Researcher: Which surface does this nanobody cover? The target is late endosomal/lysosomal adaptor and MAPK and MTOR activator 5, from Pezizales fungi.

Target sequence: MDPSAITRFLDGVMASPSVSGAILINAQDGLCLGATGKAREDDAPQLLVASRKACDQDGVGCVQIRGGKVSLQLGEKVLVGVFKDV

Starting nanobody: QVQLVESGGGSVQAGGSLRLSCAASGSTFRDLIVGWFRQAPGKEREGVAALVGLVGFTYYANSVKGRFTVSLDNAKNTVYLQMNSLKPEDTALYYCAARPRFGLGLLRPELYAYWGQGTQVTVSA

Predicted starting complex, target first:
């Protein structure tokens, strides 16, 4: 996956209102593909584990970490986390 | 302004395959999120598959998982929906749609800004 494409994607997510962080995670092995804002690379394992329980059949979920809400979208091969302001 | 044109619809027997195409002008699919939607007679329009062009993120409705594959050819600025193991319940008018930014609800039609006119798929028993 192109590192510059990951950066552009995450920057696009950050442009939305109330978004304070974004992270892209390999859903198969839990490796962080990129993180920005309040998201940290080492959030990736916790978010992947949480997505298995918190995401519904449409791959959408929400969890709290470090005092903030993280909206999750689990796809076929990747997980997107969107950190929102509290 | 983004314009979308679908093609590749037709009639096929159950168990068969079809490949739909969606060509774009006015923007590149690499910069867009693309959704495939369908509407059968008497039913609500429902999401089938989505692709985030920039990072290749794909998502599928449970009803088509394992049978349908969405892909992007950047050189042709064309998105494909490969439909295998077709069933009569897949009969519908299929739409290509696009939106510029990622957000939750990838299969929610109300979140998509640009729409094609649709291509008919008919699957006979």
């Amino acid at each position: 996956m192109d590192p510059s494409a990951i950066t552009r994607f995450l920057d696009g997510v950050m442009a939305s209102p109330s978004v304070s962080g974004a992270i892209l995670i390999n859903a198969q092995d839990g490796l962080c593909l990129g993180a920005t804002g309040k998201a940290r690379e080492d959030d990736a394992p916790q978010l992947l584990v949480a997505s298995r329980k918190a995401c519904d059949q449409d791959g959408v979920g929400c969890v709290q970490i470090r005092g903030g809400k993280v909206s999750l979208q689990l796809g076929e091969k990747v997980l997107v986390g969107v950190f929102k302001d509290v | 302004q983004v314009q979308l044109v679908e093609s590749g619809g037709g009639s096929v027997q159950a168990g068969g395959s079809l490949r739909l195409s969606c060509a774009a002008s006015g923007s590149t699919f690499r910069d867009l999120i693309v959704g495939w939607f369908r509407q059968a007679p008497g039913k609500e329009r429902e999401g089938v598959a989505a692709l985030v062009g920039l990072v290749g993120f794909t998502y599928y409705a449970n009803s088509v998982k394992g049978r349908f594959t969405v892909s992007l050819d950047n050189a042709k600025n064309t998105v494909y929906l490969q439909m295998n193991s077709l069933k009569p319940e897949d009969t519908a008018l299929y739409y290509c749609a696009a939106r510029p930014r990622f957000g939750l609800g990838l299969l929610r039609p109300e979140l998509y800004a640009y729409w094609g006119q649709g291509t008919q798929v008919t699957v006979s028993a």

Modeller: It covers a helix near the target's N-terminus, neighbouring strands and nearby loops, mainly using CDR2 and CDR3. Numbering is sequential along each chain, without an antibody scheme. All structures and outcomes here are computed, and none has been checked by experiment. Each trial is compared with the parent, the best design up to that point.

Researcher: Is L54V a predicted upgrade for binding?

Modeller: No, it's a downgrade. Leu54 in CDR2 lies against the target's helix at Ala5, Arg8 and Phe9. Valine is shorter and may not reach as well, but the variant has no reliable placement to inspect.

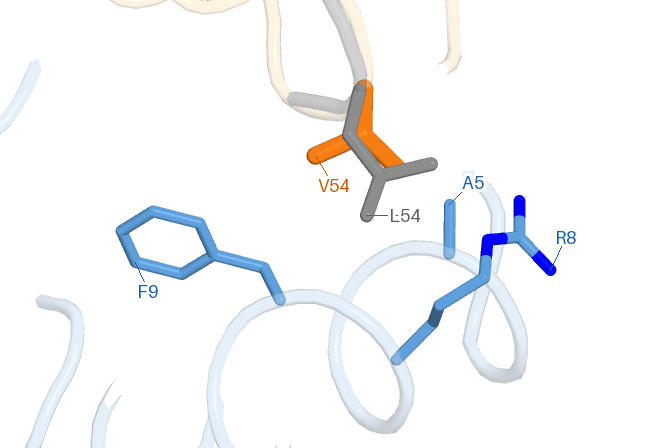
L54V beside target Ala5, Arg8 and Phe9, with the old side chain gray, the new one orange and target residues blue. These views use one predicted model apiece and draw its polar contacts as dashes; the text follows the consensus of the predictions, so the two can differ.

Researcher: How would you classify the predicted effect of F102H?

Modeller: Affinity-reducing. Phe102 in CDR3 bridges target Phe9 and Val13 on the helix and Gln73 and Val80 on the strands. Histidine's smaller, polar ring probably suits this mostly greasy patch less well, though its pose is uncertain.

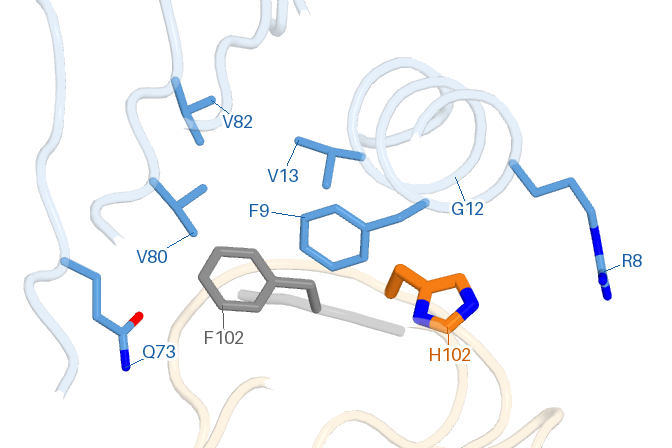
F102H with target residues including Phe9, Val13, Gln73 and Val80.

Researcher: What is the expected outcome of F57L?

Modeller: Probably improved binding, so it joins the parent. Phe57 in CDR2 touches target Gln73, Leu74, Gly75, Val78 and Val80, while leucine keeps only Gly75 and Val78. The contacts don't explain the gain; perhaps a smaller hydrophobic group fits more comfortably.

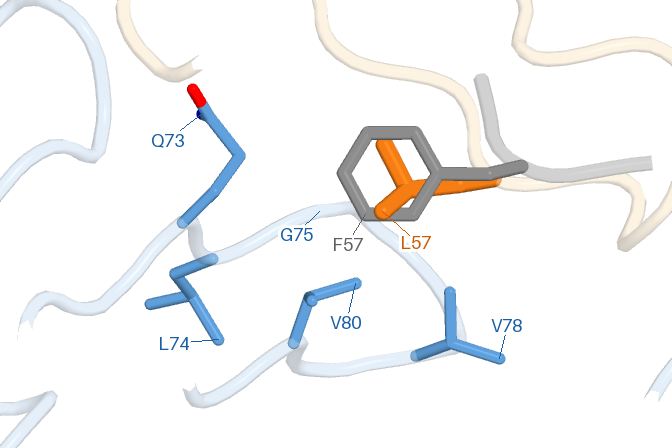
F57L near target Gln73, Leu74, Gly75, Val78 and Val80.

Researcher: Is L54G harmful or helpful to the modelled complex?

Modeller: Very harmful. Leucine rests against target Arg8 and Phe9 in this parent, whereas glycine only grazes Ala5. Removing the side chain probably leaves the helix poorly covered and may loosen the loop.

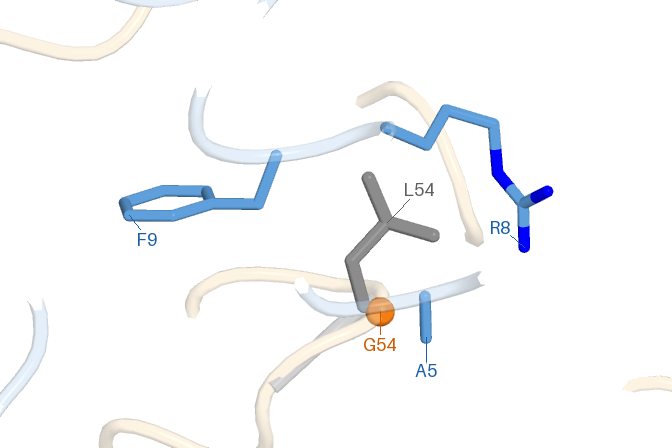
L54G beside target Ala5, Arg8 and Phe9.

Researcher: Does Y59F improve predicted affinity?

Modeller: No, affinity is about steady, and tyrosine stays. Tyr59 in CDR2 hydrogen-bonds to the backbone of target Gln57 and Gly59. Phenylalanine lacks the hydroxyl and loses those bonds but still lies against Asp58 and Gly59, suggesting that the ring suffices here.

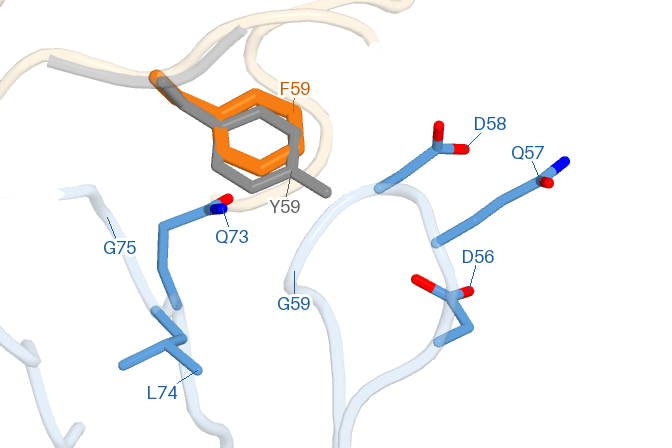
Y59F near target Gln57, Asp58 and Gly59.

Researcher: What happens to predicted affinity with L104F?

Modeller: It rises sharply, and the mutation is kept. Leu104 in CDR3 meets target Val60, Ser71 and Gln73. Phenylalanine retains these and adds Leu72 and Val82, so its broad ring probably covers the strands more fully. The binder's Leu57 also reaches Gln73, although its Gly105 loses a backbone hydrogen bond to that residue.

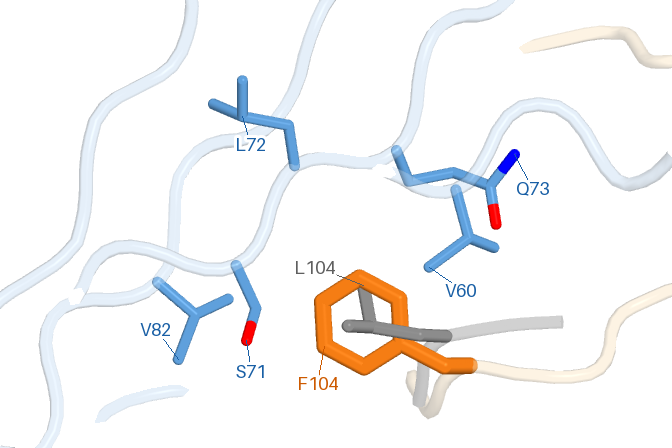
L104F with target Val60, Ser71, Leu72, Gln73 and Val82.

Researcher: With Phe104 in place, is Y59F a predicted upgrade?

Modeller: No, it's a sideways move, and the parent is unchanged. The hydrogen bonds to the backbone of target Gln57, Asp58 and Gly59 disappear, while the ring stays against the last two. The binder's Arg108 also loses its salt bridge to Asp58, with no evident net cost.

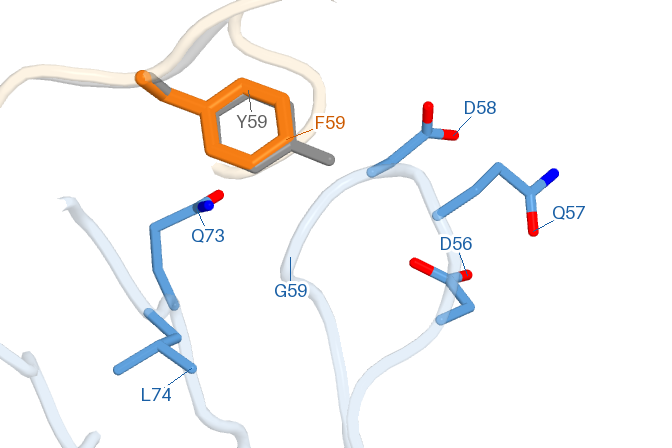
Y59F beside target residues including Gln57, Asp58 and Gly59.

Researcher: How does F102I classify in the predictions?

Modeller: Strongly affinity-reducing. The parent's ring spans target Phe9, Val13, Gln73 and Val80, while the isoleucine variant cannot be placed with confidence. Together with histidine, this suggests that the site wants a group that is large, flat and nonpolar all at once.

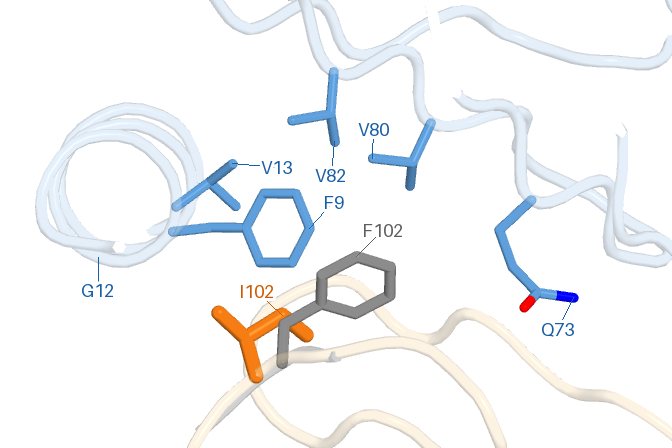
F102I among target residues including Phe9, Val13, Gln73 and Val80.

Researcher: What outcome is expected from G103A?

Modeller: Probably improved binding, and it is carried forward. Neither glycine nor alanine at this CDR3 position makes lasting contact with the target, so contacts offer no explanation. Alanine restricts the backbone and might steady the loop between the binder's Phe102 and Phe104.

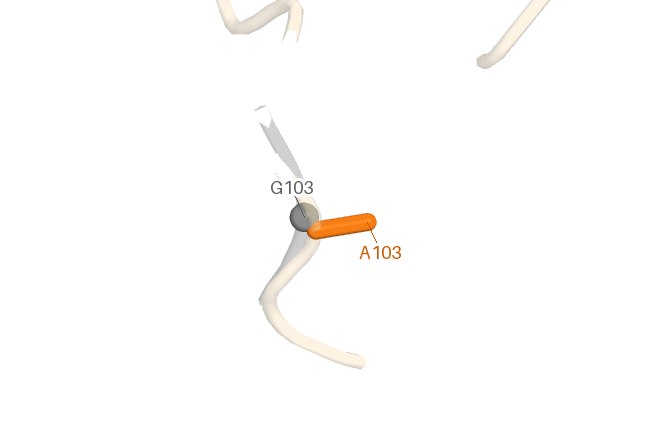
G103A, with no target residue close enough to be drawn.

Researcher: Does L106M help or harm the predicted complex?

Modeller: It harms it greatly. Both side chains at this CDR3 position touch target Gln73. Elsewhere, the binder's Leu57 loses Gln73 and Gly75 and its Arg108 stops leaning on Asp58, although its Tyr59 gains hydrogen bonds. Flexible methionine may support the surrounding arrangement less well than branched leucine, but the local contact doesn't show why.

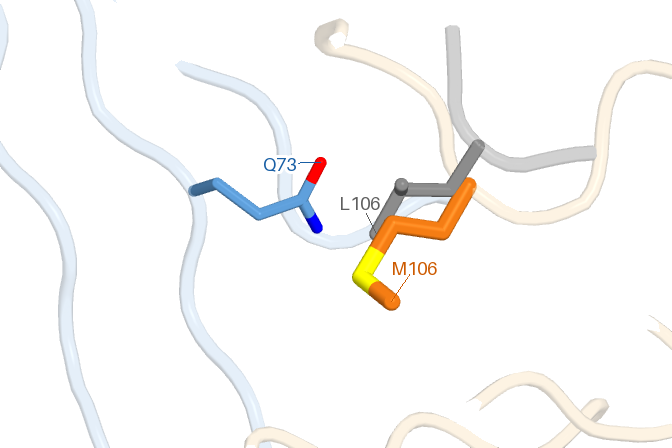
L106M beside target Gln73.

Researcher: Can you tell me whether L54W improves predicted affinity?

Modeller: Affinity drops a long way. Leucine touches target Ala5, Arg8 and Phe9, but tryptophan keeps only Ala5. The binder's Val55 also loses Met1, and its Leu57 loses Gly75. The bulky ring probably fails to fit. With valine and glycine faring poorly too, leucine seems to match both the size and shape of this spot.

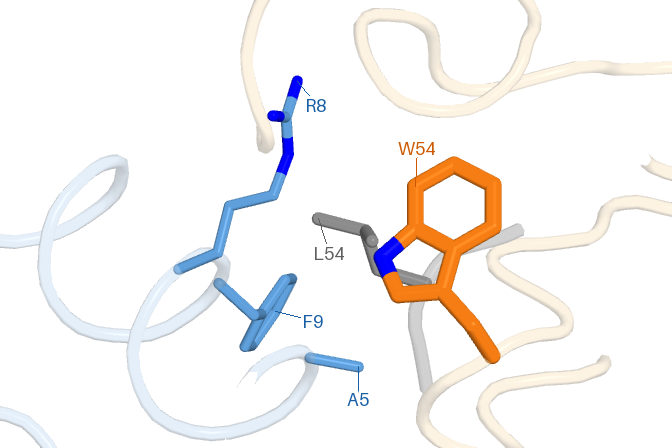
L54W beside target Ala5, Arg8 and Phe9.

Researcher: What does Y59R do to computed affinity?

Modeller: It falls steeply. In this parent, Tyr59 only brushes target Asp58, Gly59, Gln73 and Leu74. Arginine hydrogen-bonds to the backbone of Gln57 and Leu74 and touches Asp58, but the binder's Arg108 loses its packing there. A second positive charge may compete with Arg108, and the new hydrogen bonds apparently don't compensate.

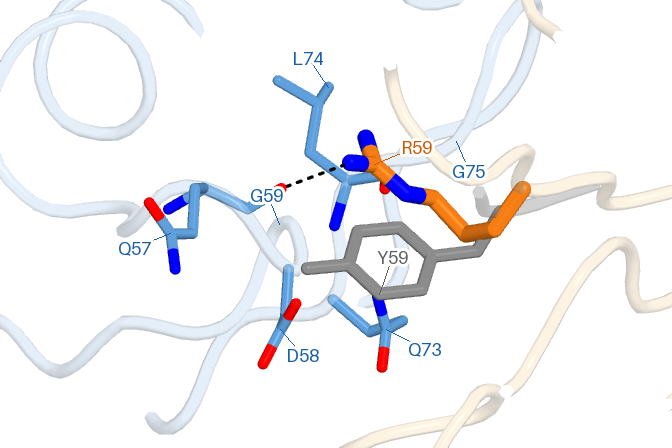
Y59R near target Gln57, Asp58, Gly59, Gln73 and Leu74.

Researcher: Is D31W an upgrade in the predictions?

Modeller: No, it's a large downgrade. Asp31 in CDR1 forms a salt bridge with target Arg8, which tryptophan can only lie against. The binder's Arg30 is no longer close to that like charge, but its Leu57 loses Gln73 and Val80. Pairing with Arg8's charge seems worth more than covering it.

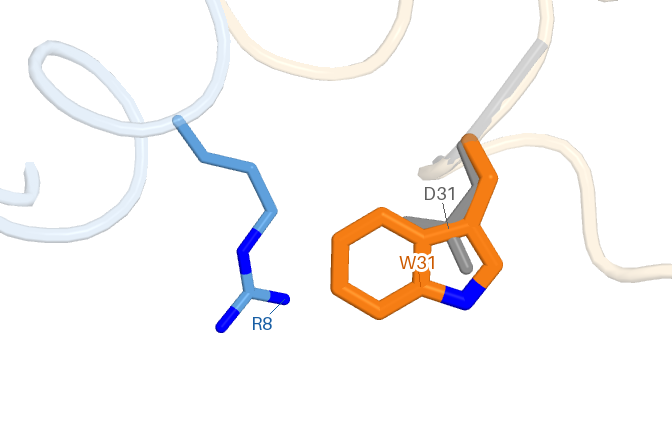
D31W beside target Arg8.

Researcher: Now that the parent has Ala103, how would you classify Y59F?

Modeller: Affinity-reducing, by prediction. Phenylalanine settles against target Asp58 and Gly59, which tyrosine only skims. However, the binder's Leu57 loses Gln73 and Val80, and its Arg108 loses packing with Asp58. Those shifts may explain the cost of a mutation that is neutral in earlier parents.

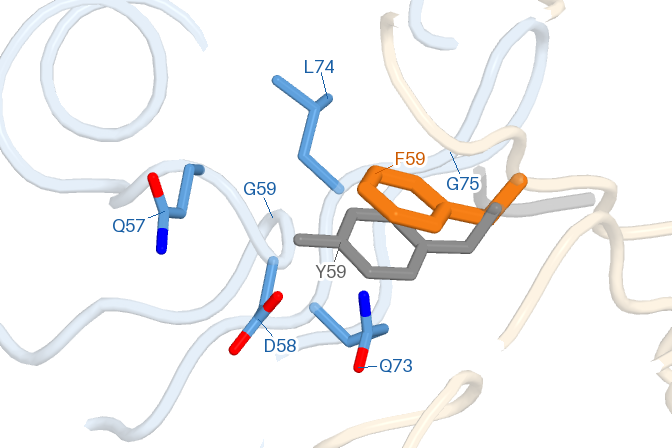
Y59F near target Asp58, Gly59, Gln73 and Leu74.

Researcher: What is the expected outcome of Y59K?

Modeller: Probably much diminished binding. In place of tyrosine's light contacts, lysine hydrogen-bonds to the backbone of target Gln57 and touches Asp58. The binder's Arg108 again loses packing there, and its Leu57 loses Gly75 and Val80. As with arginine, a long, charged side chain seems a poor substitute for the ring, despite the nearby acid.

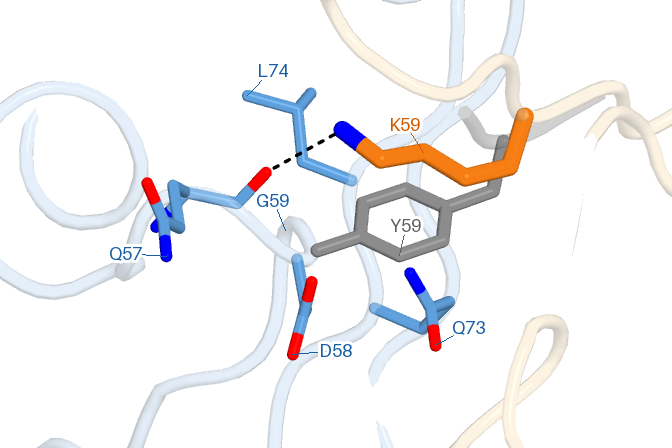
Y59K near target Gln57, Asp58 and Gly59.

Researcher: Is R108K predicted to be harmful or helpful?

Modeller: Harmful. Arg108 in CDR3 lies against target Asp58 and forms a salt bridge with it. Lysine keeps the charge but makes no persistent contact. Arginine's longer reach and forked tip probably engage the carboxylate better.

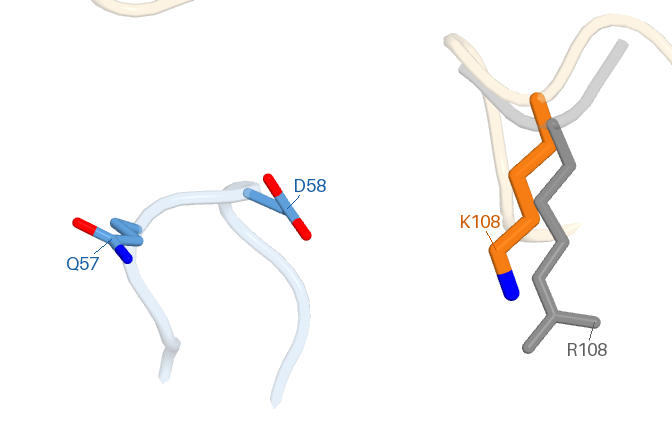
R108K near target Gln57 and Asp58.

Researcher: Does V55F improve the modelled affinity?

Modeller: No, affinity drops sharply. Val55 in CDR2 nestles among target Met1, Phe9 and Leu24. Phenylalanine may be too large for that hydrophobic recess, though there is no dependable pose to confirm a clash.

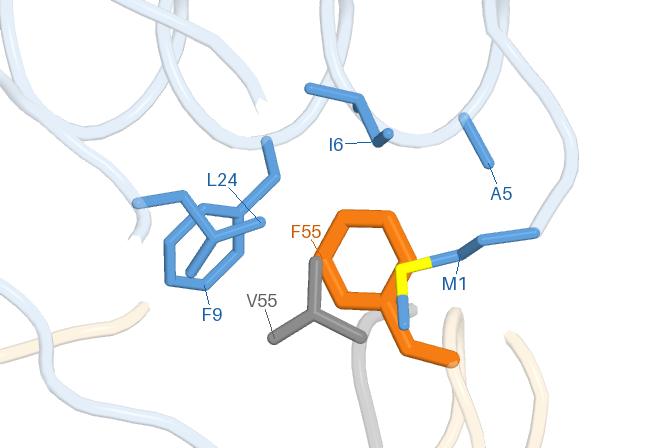
V55F with target residues including Met1, Phe9 and Leu24.

Researcher: Which design comes out best overall?

Modeller: The one carrying F57L/G103A/L104F. It is predicted to bind far better than the start, with a confidently modelled interface, and L104F is the largest step.

Final sequence: QVQLVESGGGSVQAGGSLRLSCAASGSTFRDLIVGWFRQAPGKEREGVAALVGLVGLTYYANSVKGRFTVSLDNAKNTVYLQMNSLKPEDTALYYCAARPRFAFGLLRPELYAYWGQGTQVTVSA

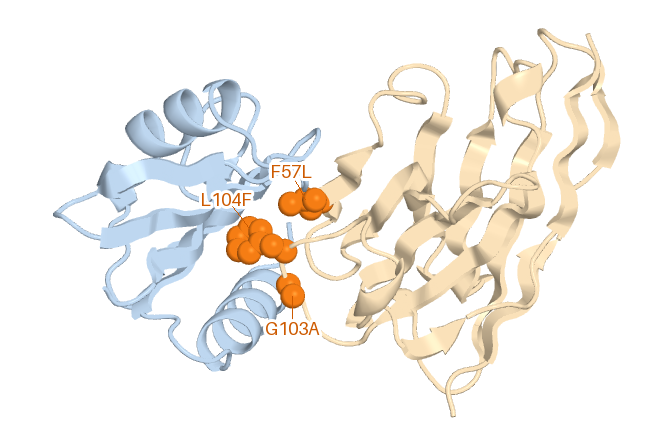
The final complex, with the target pale blue, the binder pale orange and side chains that differ from the start shown as orange spheres.

Researcher: What does this target want from a binder?

Modeller: The predictions favor closely fitted hydrophobic side chains across its helix and strands. On the binder, that means phenylalanine at 102 to span both, phenylalanine at 104 over the strands, leucine at 54 against the helix, and a compact valine at 55, with Val52 also meeting target Phe9. Leucine is preferred at 57 and 106, and alanine at 103, possibly for loop shape.

Around that core, they favor binder Asp31 opposite target Arg8, binder Arg108 opposite target Asp58, and tyrosine at 59. The binder's Thr58 backbone and Tyr60 meet target Glu76 throughout the comparison of start and finish, but no trial varies them. The changes to avoid are shrinking or enlarging Leu54, adding bulk at 55, replacing the ring at 102, and putting methionine at 106, a positive charge at 59, tryptophan at 31 or lysine at 108.